Designing a nanobody against a bacterial DUF5615 protein

The target is a bacterial DUF5615 domain-containing protein: MKLLFDQNLSFRLVKALQVEYPDSQHVRDVGLGEASDEAVWRYAAEHGYTVVTKDADFHQRSFLFGAPPKVVWLRCGNASTQVIETLLHRHYKDLLQFSANEEGSFLVIE

The starting nanobody binder, numbered sequentially rather than by an antibody scheme: QVQLVESGGGLVQAGGSLRLSCAASGFTLPVWRMEWYRQAPGKEREGLASIDADGHGTRYADSVKGRFTISRDNAKNTVYLQMNSLKPEDTAVYYCNVLLELSEYARLLYWGQGTQVTVSA

Predicted complex (target, then binder):
Amino acid sequence: MKLLFDQNLSFRLVKALQVEYPDSQHVRDVGLGEASDEAVWRYAAEHGYTVVTKDADFHQRSFLFGAPPKVVWLRCGNASTQVIETLLHRHYKDLLQFSANEEGSFLVIE
Amino acid sequence: QVQLVESGGGLVQAGGSLRLSCAASGFTLPVWRMEWYRQAPGKEREGLASIDADGHGTRYADSVKGRFTISRDNAKNTVYLQMNSLKPEDTAVYYCNVLLELSEYARLLYWGQGTQVTVSA
């Protein structure tokens, strides 16, 4: 699966996670670094990305519109990029199950 | 597939009561938590109450504490919101959700379609 990291997450996650999450991108690197959440949402749906965010606003969009795209919400507060990297490594199997789940559109990781 | 159906909304006078229901079905994963939210026109969605899988761990927003009570029928996967002492400010669409346990720290979230509650002065 390929991830699209929101602007509130470090663009360095792309390289740090490239073994488990190849072809992942950051919104900055696809020209969406200052784009609205709606534009990010549509880009992710169109290009087959799972959105990874700390932003509650994607929660509301997932509620209103469903998948695609699937959304992963990290409820980790002001965690460092290294902590977020560790979370995504640790939960790799959960994200795989989520990706394969036809019914699920929104995953909460705490 | 996964479906949540809210019911029990309607028009009520200030000071009155309503009981909302939310029936959850179409899943095999264990329920972790069920919650009630509301959204008034032009406002962000507000969390109101949550109840843990065993029916005992309850939490309430300060805006509804003492007036609203969440409860659950474990046998039916149904959650209820008893709303007392209703005020015009409680006018909103009320939504339930369910968090299904994927693993110890990962949950899948599903929402209902909502039920309208209108409280007249």

Every structure and outcome here comes from computer prediction, with no laboratory measurement behind it.

The first mutant carries S103T, R107N and L108S in the binder's CDR3 loop. S103 hydrogen-bonds to target D94, R107 pairs backbones with target V108 and forms a salt bridge with target E110, and L108 rests against target F98 and L107. Do these mutations compromise recognition of the target?

Result: Yes, predicted recognition is compromised, and no reliable pose emerges. Replacing an oily leucine with a small polar serine may cost hydrophobic packing, but any of the three could be responsible.

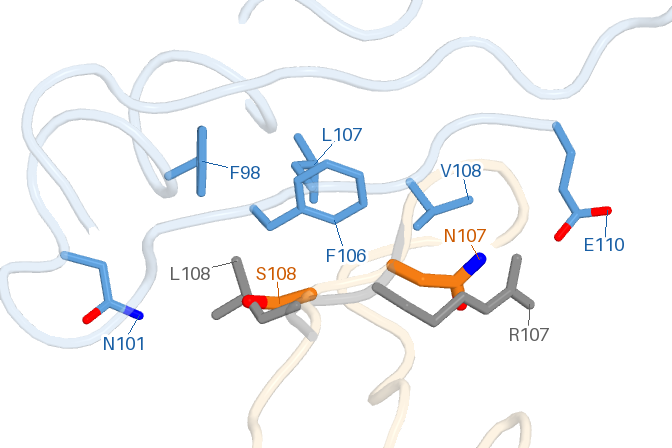
R107N and L108S near target F98, L107, V108 and E110, with old side chains gray, new ones orange and target residues blue. Only one of the repeated predictions is pictured each time, with dashes for its possible hydrogen bonds; a bond that most other predictions lack is treated as absent in the text.

Next come G26N in CDR1, where glycine has no consistent target contact, and A106S in CDR3, where alanine sits against target D94. Is this pair deleterious to binding?

Result: Yes, it is predicted to be deleterious. The complex cannot be placed with confidence. Position 106 may dislike a polar group, though neither mutation is tested alone.

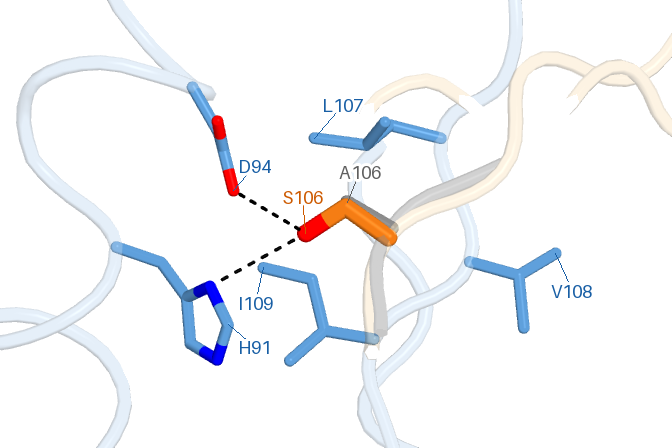
A106S near target H91, D94 and I109.

Binder L102, in CDR3, leans on D94 and Q97 in a target helix. Were the binder to carry L102M, how would it fare?

Result: Likely on par with the starting design, which is kept. Methionine retains those contacts and also reaches target F98, so the two similarly sized hydrophobic residues seem interchangeable here.

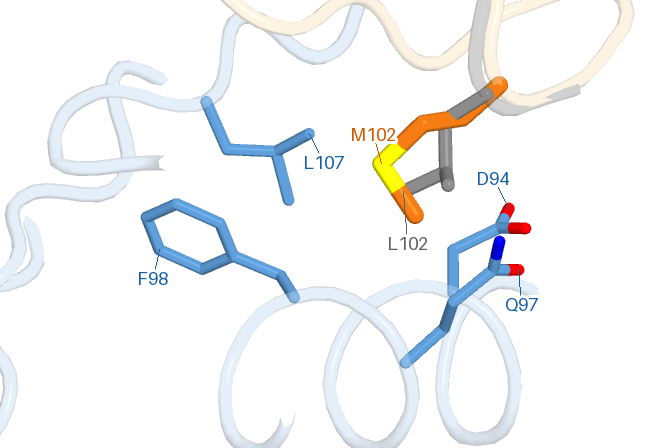
L102M beside target D94, Q97 and F98.

This mutant combines G26S, away from the target, with Y105S and L109M in CDR3. Y105 pairs backbones with target E110, while L109 does so with target F106 and packs against target H59 and F106. Is predicted binding stronger or weaker?

Result: Neither; it is about equal, and the mutations are not kept. S105 adds a hydrogen bond to target H91, and M109 trades target H59 for V108. Both backbone pairings survive, probably because they do not rely on the original side chains.

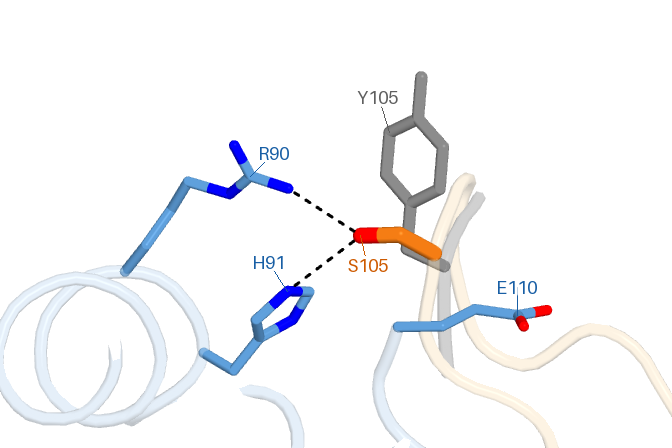
Y105S near target R90, H91 and E110.

Now R107I replaces the arginine that bonds to target V108 and E110, and L109M replaces the leucine against target H59 and F106. What is the predicted effect on complex formation?

Result: It is predicted to be disfavoured, with no dependable pose. Since the previous mutant tolerates L109M, suspicion falls on isoleucine, whose branched side chain may fit poorly at 107.

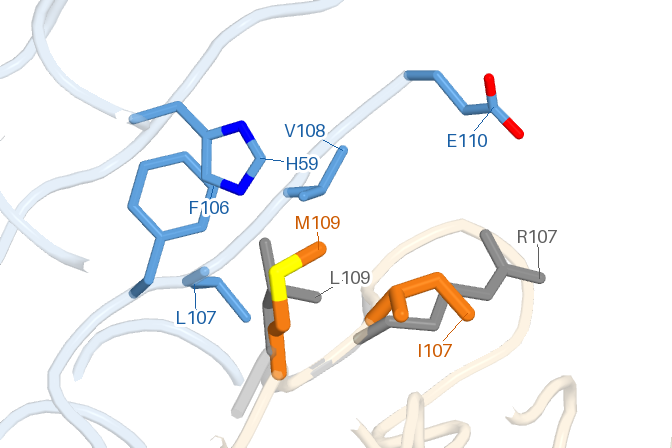
R107I and L109M near target H59, F106, V108 and E110.

Binder Y110, in CDR3, lies against target loop residues E103 and G104 and hydrogen-bonds to the G104 backbone. Is Y110T an upgrade?

Result: Yes, it is a predicted upgrade and becomes the best design so far. Threonine only grazes that loop, but binder T28 now hydrogen-bonds to target E103, while binder Q1 loses contact with it. The smaller residue may let CDR1 approach in this setting.

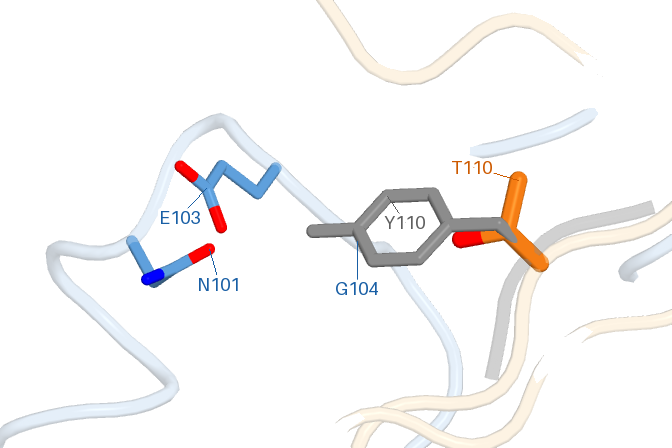
Y110T beside target E103 and G104.

On top of Y110T come L102M and Y105G. L102 currently touches target Q97, and Y105 pairs backbones with target E110. Do they compromise recognition?

Result: No, predicted recognition improves, and both are carried forward. M102 reaches target D94 as well as Q97, and G105 keeps the backbone pairing. Glycine may ease the loop's turn, but the two effects cannot be separated.

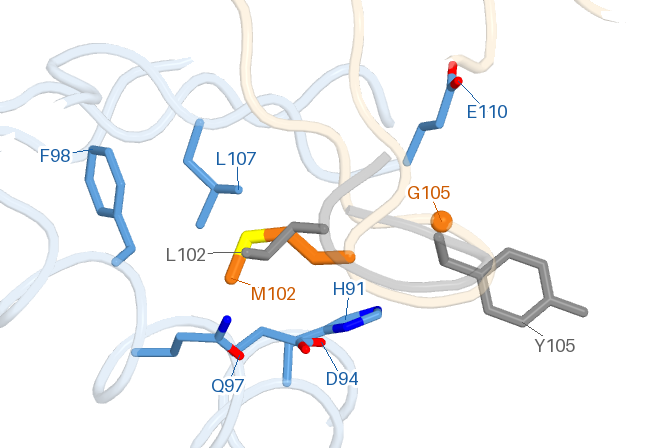
L102M and Y105G near target H91, D94, Q97 and E110.

Binder P30, in CDR1, makes no lasting contact with the target. Is P30S deleterious to binding?

Result: Yes, it is predicted to be strongly deleterious, leaving the pose uncertain. The contacts do not explain this; proline's rigidity may matter to CDR1 in this particular sequence.

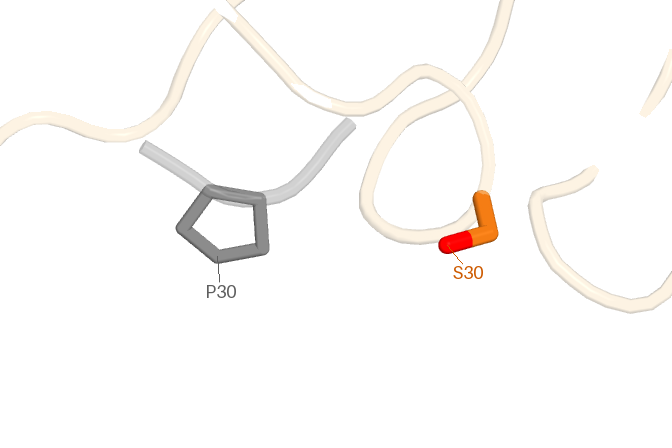
P30S overlaid on the earlier design's pose, with no target residue near enough to draw.

A106I enlarges the alanine beside target D94, and L109M changes the leucine against target H59, F106 and V108. How would a binder carrying both fare?

Result: Likely far worse than the best design so far. I106 touches target H91, D94, L107 and I109, M109 loses target V108, and binder R45 gains a hydrogen bond to target H59. More contact need not mean a better fit: isoleucine may crowd a space suited to alanine.

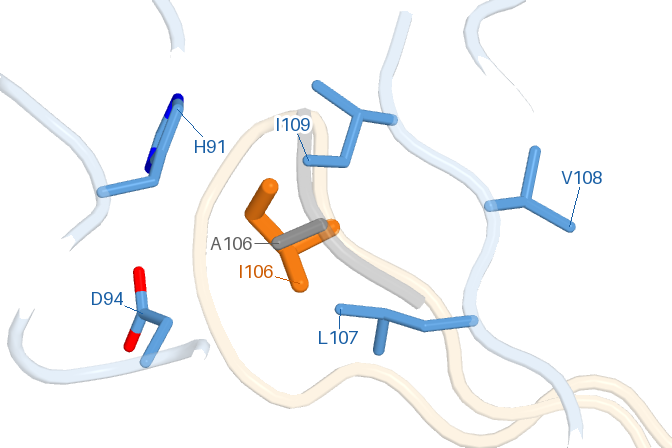
A106I among target H91, D94, L107 and I109.

The next mutant carries M102L, R107K and L109I. M102 touches target D94 and Q97, R107 bonds to target V108 and E110, and L109 packs against target H59, F106 and V108. Is predicted binding stronger or weaker?

Result: Much weaker, with no trustworthy pose. Each swap preserves charge or hydrophobicity, so shape may matter, though the culprit is unknown.

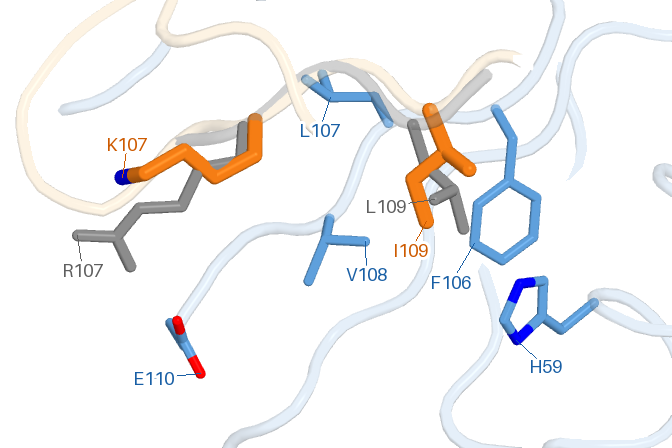
R107K and L109I near target H59, F106, V108 and E110.

R107G removes the side chain that forms a salt bridge with target E110, at a position that also pairs backbones with target V108. What should happen to complex formation?

Result: It is predicted to be about unaffected, and R107 stays for now. Glycine keeps the backbone pairing, while binder W32 packs against target E110 and binder R33 takes over the salt bridge, albeit close to the like-charged target R75. These gains may offset the missing arginine and lost contacts at binder V2 and L109.

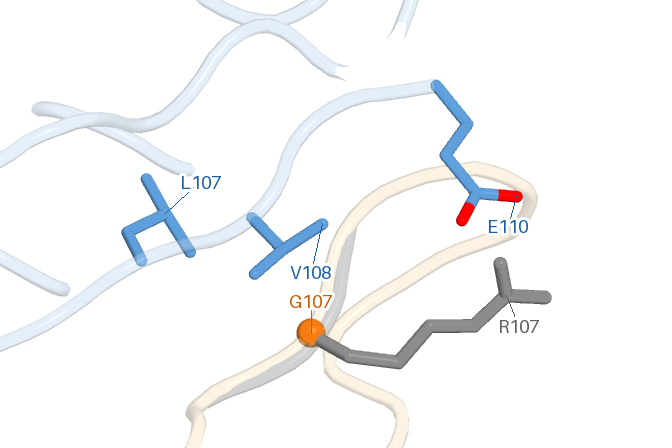
R107G beside target L107, V108 and E110.

Consider M102L, A106L and R107M together. M102 touches target D94 and Q97, A106 touches target D94, and R107 bonds to target V108 and E110. Is this an upgrade?

Result: No, it is a predicted downgrade. L102 only brushes target L107, L106 contacts target H91, D94, L107 and I109, and M107 packs on target V108 and E110. Binder R33 and E35 gain salt bridges, but binder L108 loses target F98 and binder L109 loses target H59. Bulk at 106 may again be shifting the loop.

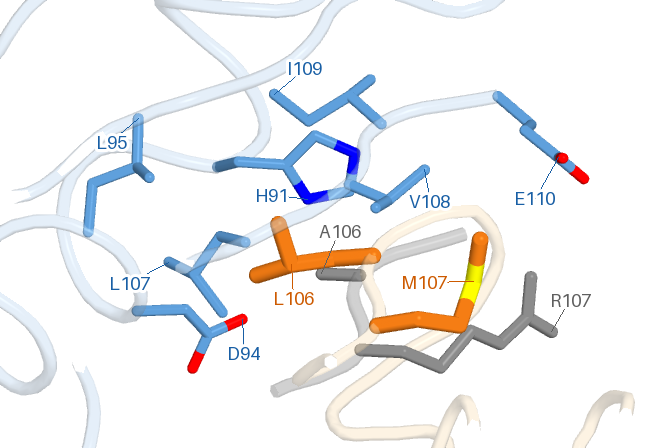
A106L and R107M near target H91, D94, I109 and E110.

This mutant combines L29R in CDR1 with R107G and the reversion T110Y. L29 and T110 only skim target Q97 and E103, respectively, while R107 bonds to target V108 and E110. Is recognition compromised?

Result: No, predicted recognition improves, and all three join the best design so far. R29 forms a salt bridge with target E103, and Y110 hydrogen-bonds to that residue's backbone. G107 keeps its backbone pairing, with binder W32 and R33 again engaging target E110. The new charge pair at 29 is a plausible contributor, though it is not isolated.

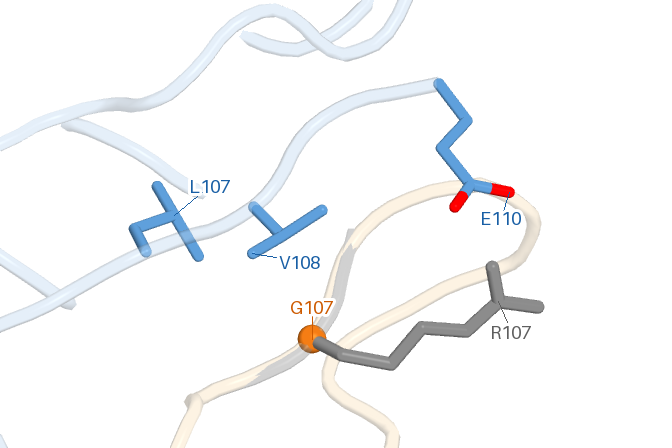
R107G next to target L107, V108 and E110.

Next are T28E, L108V and L109Y. T28, in CDR1, hydrogen-bonds to target E103, L108 rests on target F98 and E103, and L109 packs against target W73, F106 and V108. Are these mutations deleterious?

Result: Yes, they are predicted to be severely deleterious. E28 makes no stable contact, and binder R29 loses its salt bridge. V108 touches target F98 and L107, while Y109 exchanges target W73 for H59. Repulsion between E28 and target E103 could contribute, as could the altered hydrophobic fit.

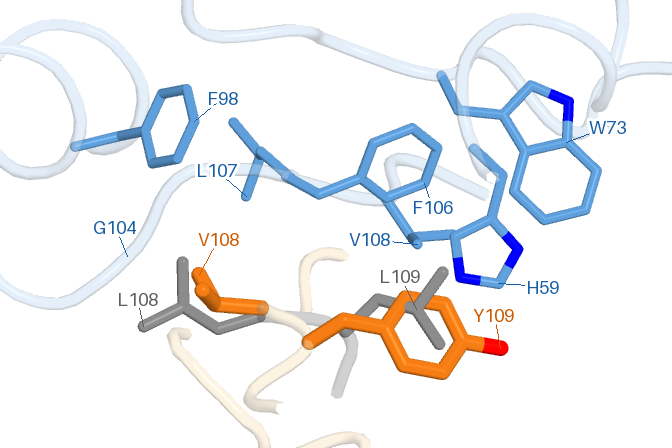
L108V and L109Y near target H59, W73, F98 and F106.

L48V in the framework and D52S in CDR2 change residues with no regular target contact. How would the binder fare with both?

Result: Likely on par with the best design so far, so neither is adopted. The new residues also stay clear of the target. Binder R33 loses both its salt bridge to target E110 and its unfavourable proximity to target R75, which may balance out.

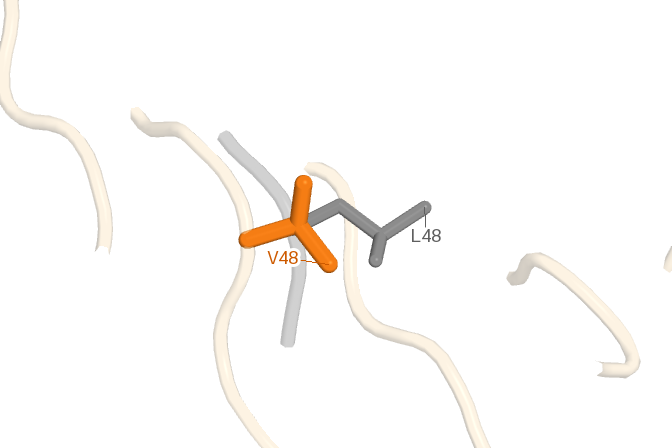
L48V, with no target residue close enough to show.

R29G removes the salt bridge to target E103, while G105D and G107V replace glycines that pair backbones with target E110 and V108. Is predicted binding stronger or weaker?

Result: Far weaker, and the model finds no convincing pose. The lost charge pair, a new acid near target E110 and crowding at 107 are all possible causes.

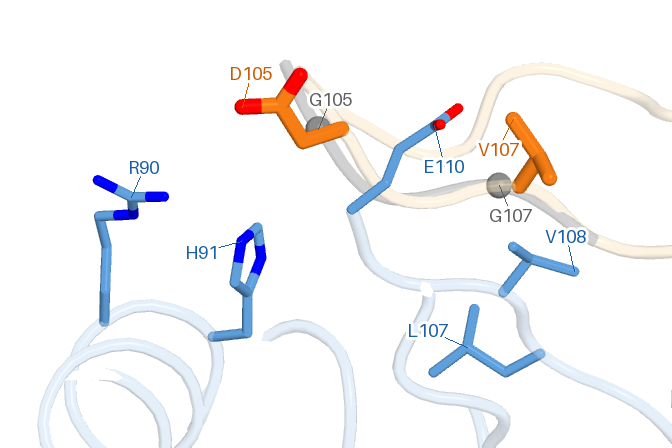
G105D and G107V near target H91, V108 and E110.

Now take R29N, G107Y and L109M. R29 pairs with target E103, G107 bonds to the backbone of target V108, and L109 packs against target W73, F106 and V108. What is the expected effect on complex formation?

Result: It is predicted to be disfavoured. The backbone pairings hold, but N29 makes no steady contact and M109 swaps target W73 for H59. Binder T28 loses its hydrogen bond, and binder R33 and E35 lose salt bridges to target E110 and R75. These losses probably outweigh new contacts at binder V2, A106 and Y110.

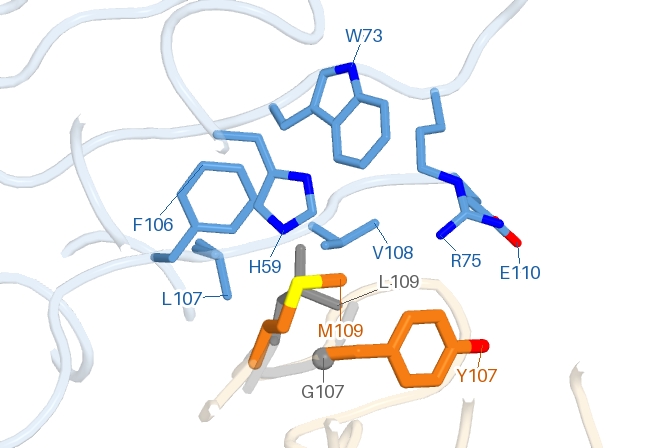
G107Y and L109M near target W73, R75, F106 and E110.

M102L, G105F and G107K alter the methionine against target D94 and Q97 and the glycines paired with target E110 and V108. Is this an upgrade?

Result: No, it is a large predicted downgrade, without a reliable pose. Earlier designs accommodate large residues at 105 and 107, so any preference for glycine probably depends on the surrounding sequence.

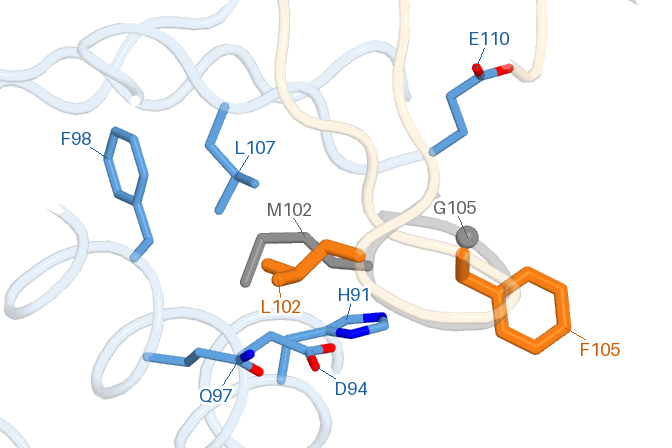
M102L and G105F near target H91, D94, Q97 and E110.

This mutant brings together P30S and D52S, both at positions without steady target contact, and L109M, where leucine packs against target W73, F106 and V108. Do they compromise recognition?

Result: No, predicted recognition improves, and all three are kept. M109 preserves leucine's contacts, and neither serine settles against the target. Binder R59 replaces R33 in the salt bridge to target E110, though near target R75. Binder Y110 moves its hydrogen bond to the target G104 backbone, and binder T28 loses its bond to target E103. The contacts do not clearly explain the gain, and the earlier setback with P30S alone shows how much context matters.

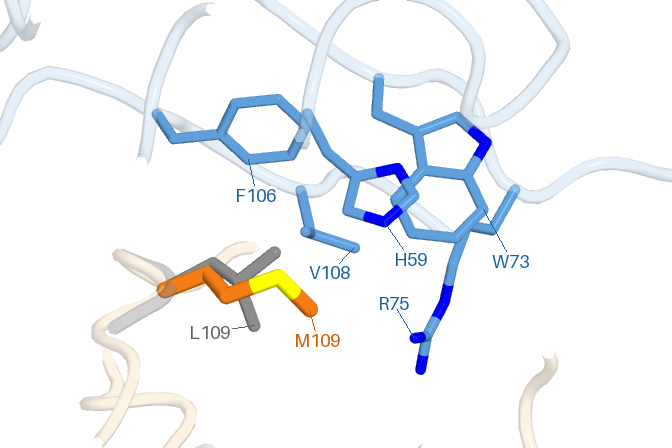
L109M beside target W73, F106 and V108.

This last mutant is the best overall, predicted to bind far better than the start through a confidently modelled interface. It carries L29R, P30S, D52S, L102M, Y105G, R107G and L109M.

Its sequence: QVQLVESGGGLVQAGGSLRLSCAASGFTRSVWRMEWYRQAPGKEREGLASISADGHGTRYADSVKGRFTISRDNAKNTVYLQMNSLKPEDTAVYYCNVLLEMSEGAGLMYWGQGTQVTVSA

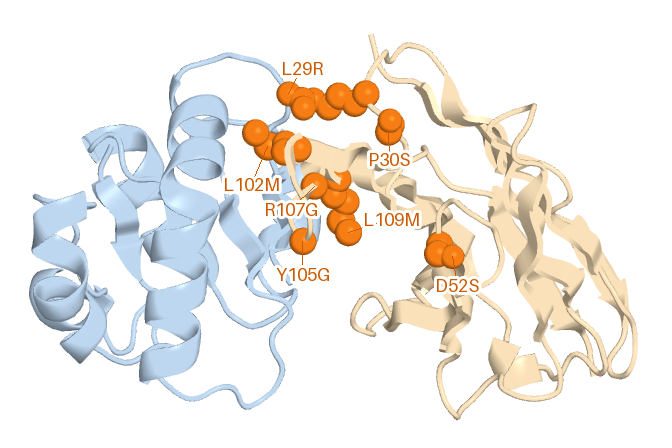
The final complex, with the target pale blue, the binder pale orange and side chains that differ from the start as orange spheres.

The predictions favour a binder whose CDR3 runs along the target's last strand, with binder positions 105, 107 and 109 pairing backbones with target E110, V108 and F106. Glycine serves at 105 and 107, and alanine at 106. Hydrophobic side chains suit the neighbouring positions: methionine at 102 against target D94 and Q97, leucine at 108 against target F98 and L107, and leucine or methionine at 109 against target W73, F106 and V108. Binder S103 supplies a hydrogen bond to target D94, and either tyrosine or threonine can work at 110, depending on context.

Around this core, the models favour complementary charges: binder R29 for target E103, an arginine within reach of target E110, and binder E35 for target R75. Framework residues R45, Y95 and W111 cover the target helix bearing H59, Q60 and F63. The predictions caution against enlarging 106, shrinking 108, placing acids near target E103 or E110, and removing R29, although each warning comes from mutants with several changes.